# Side-chain preferences of a minibinder against excinuclease ABC subunit A

The target was a Rhodobacterales protein annotated as excinuclease ABC subunit A, of which the sequence used here may represent one domain. Its binding site consisted mostly of loops, together with a short stretch of helix.

Target sequence: MTKLSITVLMLGLLSLAGAEASAFTAREGSRVNPVSERVFEVVPKAGGLGRNFWCAAGDYAQRALKSSWQAHVYVSRARGKSETTHRRSAVQFTLDPALAGSPEKGAYRSVNALERGDNMRVRDAFNLCSQLPVGF

Starting design, a helical minibinder of 63 residues: QHFNLNNPEDMLKAYNMARDRLEALIEANPGTGKGREYMRKLAELDEAYQRGEPKELIEKYFQ

Predicted structure:
């Protein structure tokens, strides 16, 4: 009786849904870069409003990450130095509420606040793209 | 409120406050020449901050 040898090809999934070093330009014009597996950063053009950040984050979440429109996008890090570019101003976002921390309790904040824990539905973030002032 | 603009933490706070002021002015003047002027100023502030030279623009908006 001949024994069967099973050779398993380990060419399975290269698999990592890890962050790719791919350039993404939001329709609004900001760069959006992965920082880690579940965190990405929006690097705005000069003069970007809070609406620009949310618009770019929603655009990336939907088009690049294929998120549900009902998913929430969260600020995971307030404005600070970009980790993916030479720019000194970027805001980091995630779709994972566990990475965002708790928002400051009880305060209404404008879309310009961009504080850790601020969030909205991907649909609402993307809808801010239609509310951008004509660029200058 | 006093900022030591040679301190990077104070500089970031002052920069954010100057941005907040300009953003409010832009939103109060949508679709106008004044609003576009403020947008130009915000872009100038952001580029000055990028270069490490924002003090003059910050002082203009917060004296």
């Amino acid at each position: 009786m001949t024994k069967l040898s099973i050779t398993v090809l380990m060419l399975g999934l290269l698999s990592l849904a890890g962050a790719e070093a791919s350039a993404f330009t939001a329709r609004e014009g900001s760069r959006v870069n992965p920082v880690s597996e579940r965190v990405f950063e929006v690097v705005p053009k000069a003069g970007g409003l809070g609406r620009n950040f949310w618009c770019a984050a929603g655009d990336y979440a939907q088009r690049a990450l294929k998120s549900s429109w009902q998913a929430h996008v969260y600020v995971s890090r307030a404005r600070g130095k970009s980790e993916t570019t030479h720019r000194r101003s970027a805001v980091q976002f995630t779709l994972d509420p566990a990475l965002a921390g708790s928002p400051e309790k009880g305060a209404y904040r404008s879309v310009n606040a961009l504080e850790r824990g601020d969030n909205m539905r991907v649909r609402d973030a993307f809808n801010l793209c239609s509310q951008l002032p004509v660029g200058f | 409120q006093h900022f030591n603009l040679n301190n990077p933490e104070d500089m970031l706070k002052a920069y954010n406050m100057a941005r907040d002021r300009l953003e409010a002015l832009i939103e109060a003047n949508p679709g106008t020449g004044k609003g576009r002027e403020y947008m130009r100023k915000l872009a100038e502030l952001d580029e000055a901050y990028q270069r490490g030279e924002p003090k003059e623009l910050i002082e203009k908006y917060f004296q």

All structures and effects on binding were computed rather than measured. Each candidate was made from, and compared with, the working design, meaning the best sequence up to that point.

## Helix 1, opposite target Arg79 and Asn112

The first candidate carried Y15E, replacing a binder tyrosine that grazed target Arg79 and Ser89. Computed binding fell sharply, and the binder could no longer be placed reliably on the target. So light a contact does not readily explain the loss, although the aromatic ring may have supported local packing in a way that glutamate could not.

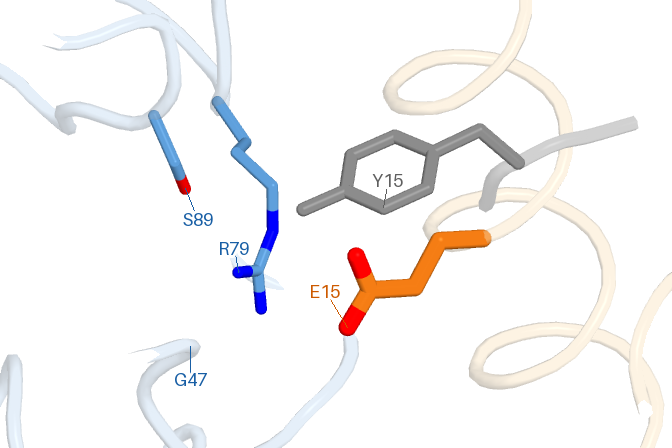
Y15E, with the old side chain in gray, the new one in orange and target Gly47, Arg79 and Ser89 in blue. Dashes in these pictures mark polar contacts in a single prediction; a bond that most other predictions lack is treated as absent in the text.

Further along the helix, E23S shortened a glutamate that rested against target Asn112. Predicted binding was essentially unchanged, and the mutation was not kept. Serine only brushed target Leu49 and Asn112, suggesting that close packing here contributed little.

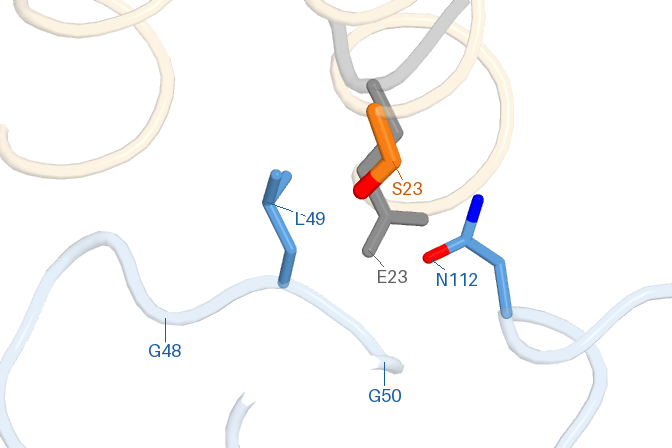
E23S beside target Gly48, Leu49, Gly50 and Asn112.

## Helix 2 and the surrounding target loops

Binder Gln50 lay against target Arg87 and hydrogen-bonded to the backbone of target His86 and Arg88. The mutation Q50W was predicted to diminish binding greatly. No dependable complex emerged, perhaps because the bulky indole could neither fit against this loop nor reproduce the amide's hydrogen bonds.

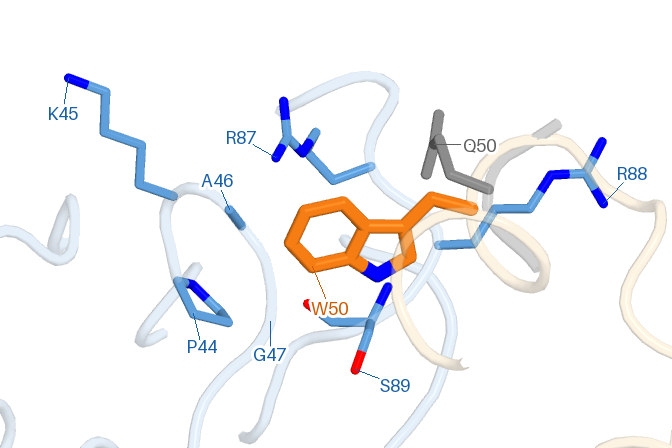
Q50W with target Pro44 to Gly47 and Arg87 to Ser89.

Y49Q changed the neighbouring tyrosine, which packed against target Arg88 and hydrogen-bonded to it through the binder backbone. This candidate was a poorer predicted binder. Glutamine made only marginal contact with that arginine, so the broad ring had probably helped to hold it in place.

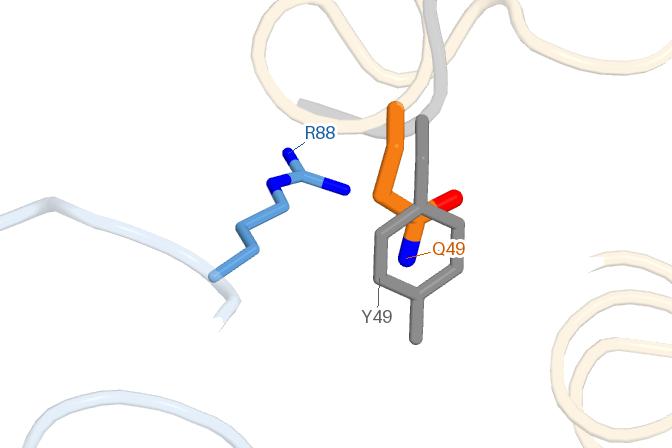
Y49Q next to target Arg88.

M39E introduced a charge where the binder's methionine met target Pro133 and Phe136. Computed binding went down steeply, leaving the binder's position uncertain. A carboxylate is costly to remove from water and was probably a poor partner for these nonpolar rings.

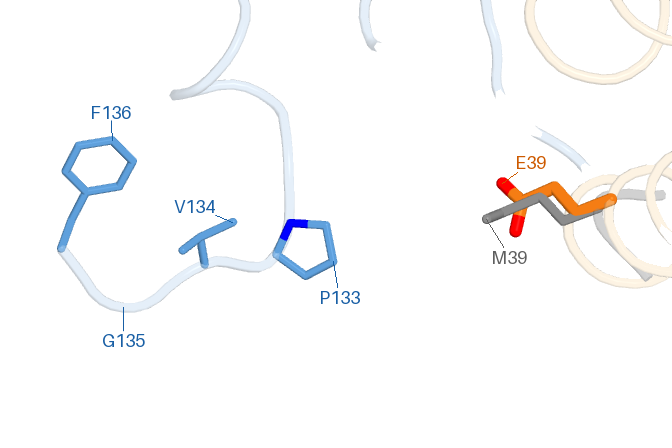
M39E facing target Pro133, Val134, Gly135 and Phe136.

The next candidate combined N16E on helix 1 with R40L on helix 2. Binder Asn16 had hydrogen-bonded to target Arg79, while binder Arg40 had only skimmed target Phe136. The pair gave a much poorer predicted binder. Without a reliable model of the complex, or either mutation alone, the loss could not be assigned to one of them.

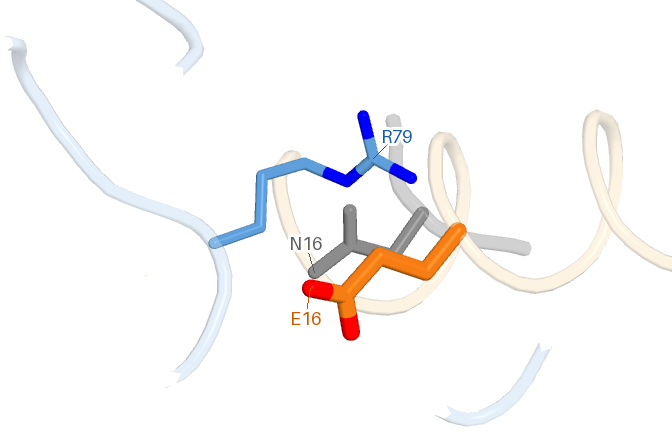
N16E near target Arg79.

M39E was then paired with A43G, altering both the methionine against target Pro133 and Phe136 and an alanine against target Ala46. Together they were predicted to diminish binding. Binder Glu39 found no lasting partner, and Gly43 scarcely reached target Ala46 and Gly47. Elsewhere, binder Gln50 gained a hydrogen bond to target Arg87, while binder Tyr49 lost its backbone bond to target Arg88. Lost nonpolar packing was a plausible cause, but the contacts did not establish why the decline was milder than with M39E alone.

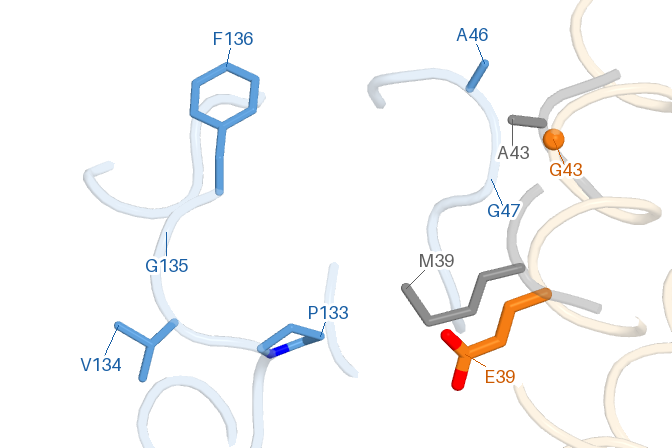
A43G and M39E with target Ala46, Gly47 and Pro133 to Phe136.

Q50D and R51E replaced the glutamine bonded to the target's His86–Arg88 backbone and an adjacent binder arginine with no persistent target contact. Computed binding stayed about level, and neither mutation was retained. Binder Asp50 kept the packing against target Arg87 and the hydrogen bond to the Arg88 backbone. It also formed a salt bridge with target Arg87 as binder Glu47 lost its own, so one ion pair may simply have substituted for another.

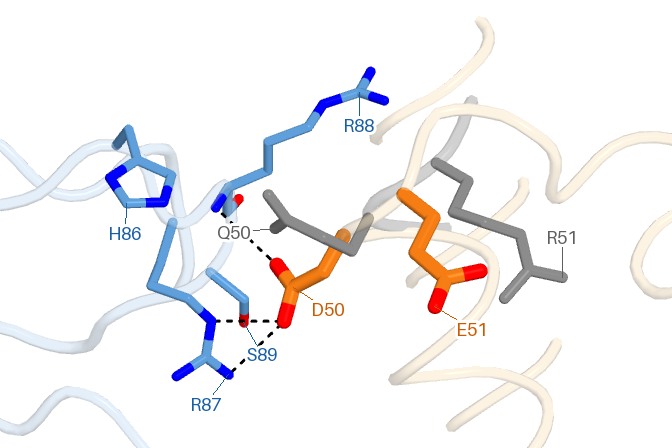
Q50D and R51E alongside target His86 to Ser89.

## In and around the target's Ala46–Gly48 loop

Binder Asp46 sat against target Ala46 and hydrogen-bonded to the backbone of target Gly47. With D46L, computed binding dropped heavily, and no trustworthy arrangement of the two chains was found. Leucine branches much as aspartate does, but its side chain cannot form hydrogen bonds, which pointed to a need for a polar group here.

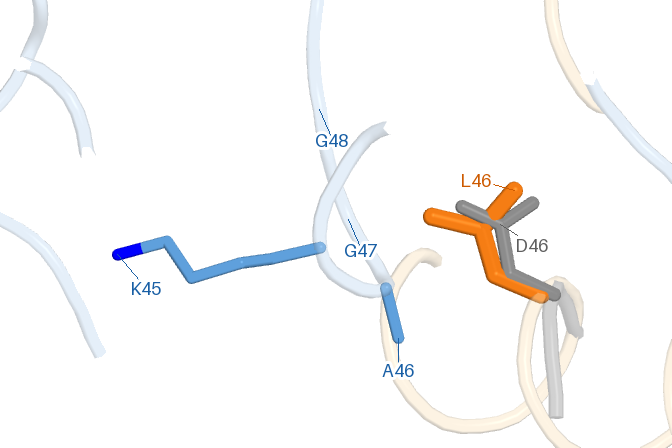
D46L, laid onto the earlier design's pose, with target Lys45 to Gly48.

L42F enlarged a binder leucine that lay against target Gly47. The result was a far poorer predicted binder, with no well-defined placement. Because glycine lets a partner approach the main chain closely, there may have been no room for a rigid phenyl ring.

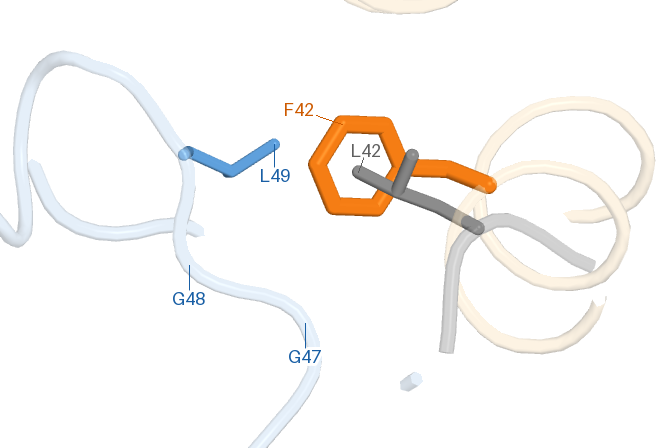
L42F opposite target Gly47, Gly48 and Leu49.

D46S put a small polar residue in place of the aspartate that engaged target Ala46 and Gly47. It was predicted to diminish binding severely, and the complex could not be modelled with confidence. Taken with D46L, this suggested that polarity alone was insufficient and that the carboxylate's reach or charge mattered.

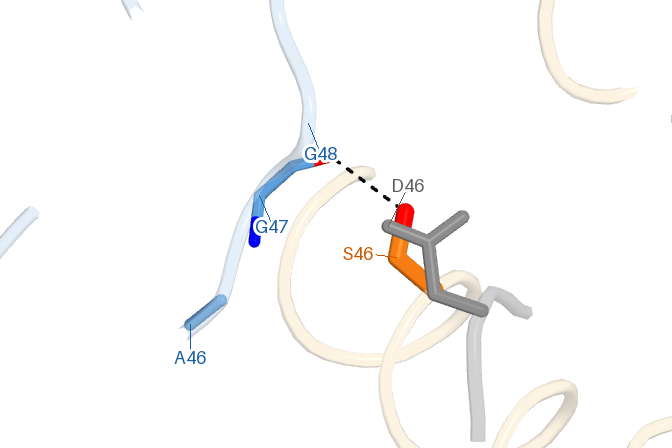
D46S with target Ala46, Gly47 and Gly48.

R51K exchanged one basic residue for another at a helix 2 position that made no sustained contact with the target. Computed binding hardly moved. Lysine likewise stayed clear of the target, which probably explained the indifference, and the mutation was set aside.

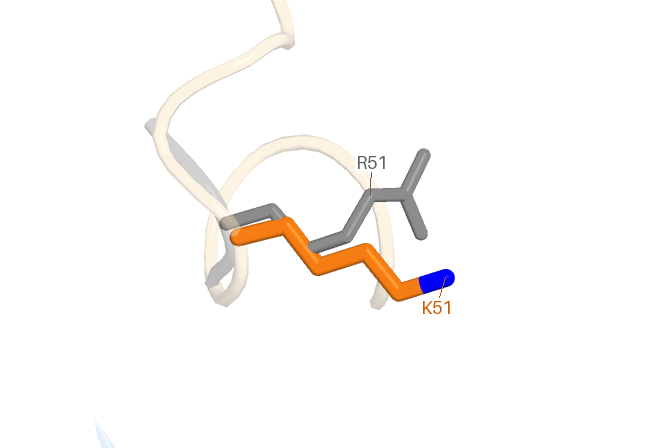
R51K, with no target residue close enough to be drawn.

Y15D and D46W together altered the tyrosine near target Arg79 and Ser89 and the aspartate bonded to target Gly47. Computed binding went down by a wide margin, and no credible bound structure was obtained. Tryptophan may have crowded the loop, although either mutation could have been responsible. The starting sequence remained the working design.

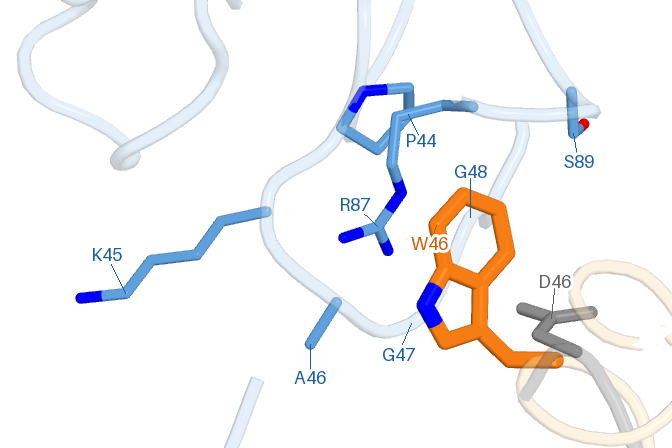
D46W among target Pro44 to Gly48, Arg87 and Ser89.

## The target's arginines and the binder's periphery

Q50E converted the amide that contacted target His86, Arg87 and Arg88 into a carboxylate of similar size. This mutation was predicted to boost binding and entered the working design. Binder Glu50 packed against target Arg87 and Arg88, formed a salt bridge with the former, and hydrogen-bonded to the backbone of target Arg88 and Ser89. Binder Glu47 again lost its salt bridge. Being a methylene longer than aspartate, glutamate apparently supplied the charge while fitting the loop more fully.

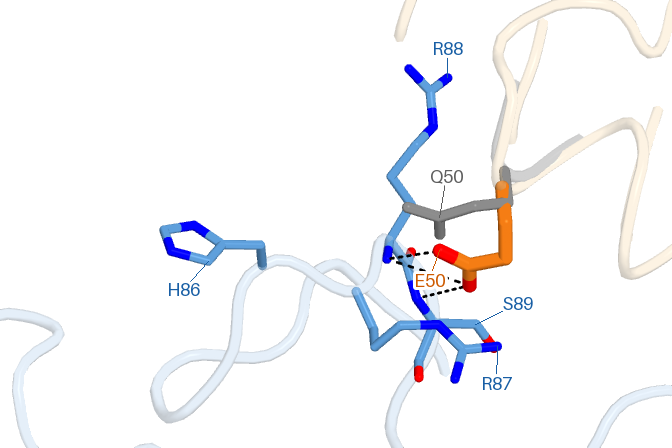
Q50E with target His86, Arg87, Arg88 and Ser89.

M11E, in helix 1, and P30M, in the following loop, changed binder residues that had no stable contact with the target. Computed binding went up, and both were carried forward. Binder Glu11 formed a salt bridge with target Arg88, and binder Met30 settled against target Pro133. Each plausibly extended the interface with complementary chemistry, but their contributions were not separated.

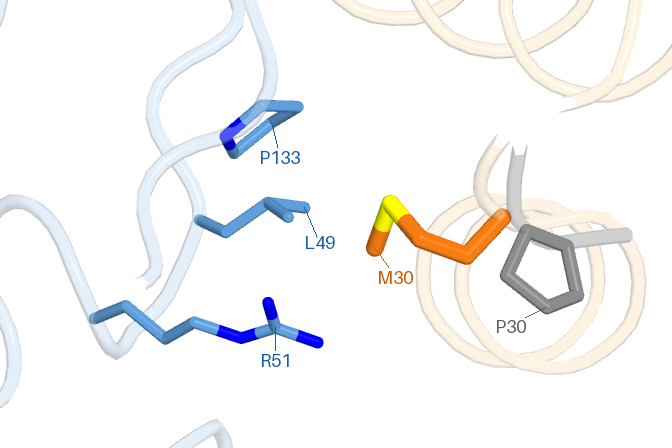
P30M near target Leu49, Arg51 and Pro133.

N16H and A43S replaced the asparagine bonded to target Arg79 and the alanine resting on target Ala46. This candidate was a poorer predicted binder and was discarded. Serine preserved the contact with target Ala46, whereas histidine lost the hydrogen bond and only grazed the arginine. The missing bond offered one explanation, though a cost from the added hydroxyl could not be excluded.

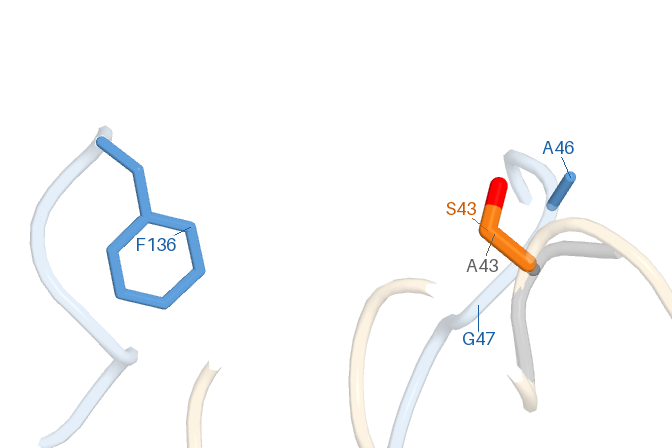
A43S beside target Ala46, Gly47 and Phe136.

F62L substituted a smaller hydrophobic residue for a helix 3 phenylalanine that had no regular contact with the target. The candidate was a better predicted binder and became the working design. Leucine did not engage the target either, so the contacts left the gain unexplained; an effect on the binder's own packing was possible.

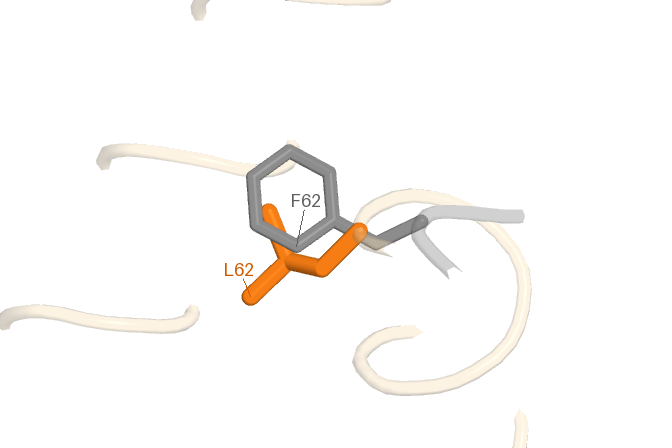
F62L, with no target residue near enough to be shown.

## The interface as a whole

The best design combined M11E, P30M, Q50E and F62L, and was a far better predicted binder than the starting sequence, with a confidently modelled interface.

Final design: QHFNLNNPEDELKAYNMARDRLEALIEANMGTGKGREYMRKLAELDEAYERGEPKELIEKYLQ

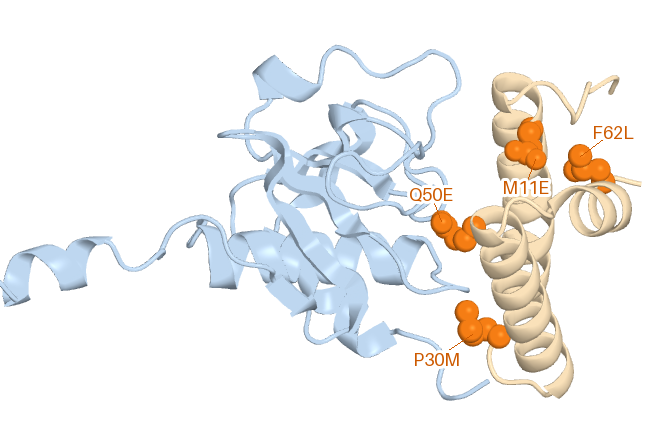
The final complex, with the target in pale blue, the binder in pale orange and the side chains that differ from the start as orange spheres.

The predictions favored a close fit between helix 2 and the target's Ala46–Gly47 segment, with leucine at binder position 42, aspartate at 46 and the small Ala43 alongside. Target Arg87 and Arg88 were best met by glutamate at 50 and tyrosine at 49, and target Pro133 and Phe136 by a nonpolar methionine at 39. Near target Arg79, the best design retained binder Tyr15 and Asn16. Binder Glu11 and Met30 were favored as a pair, as was Leu62 away from the interface, while positions 23 and 51 tolerated the changes tried. Binder Arg19, Ile26, Glu27 and Glu47 also contacted the target but were never varied.

The predictions disfavored larger aromatic residues at binder positions 42 and 50, a carboxylate at 39, loss of the rings at 15 and 49, and every tested replacement of Asp46. Although the site was rich in arginine, added negative charge was not favored everywhere: the new acidic residues in the best design were those that reached a target arginine while preserving the surrounding packing.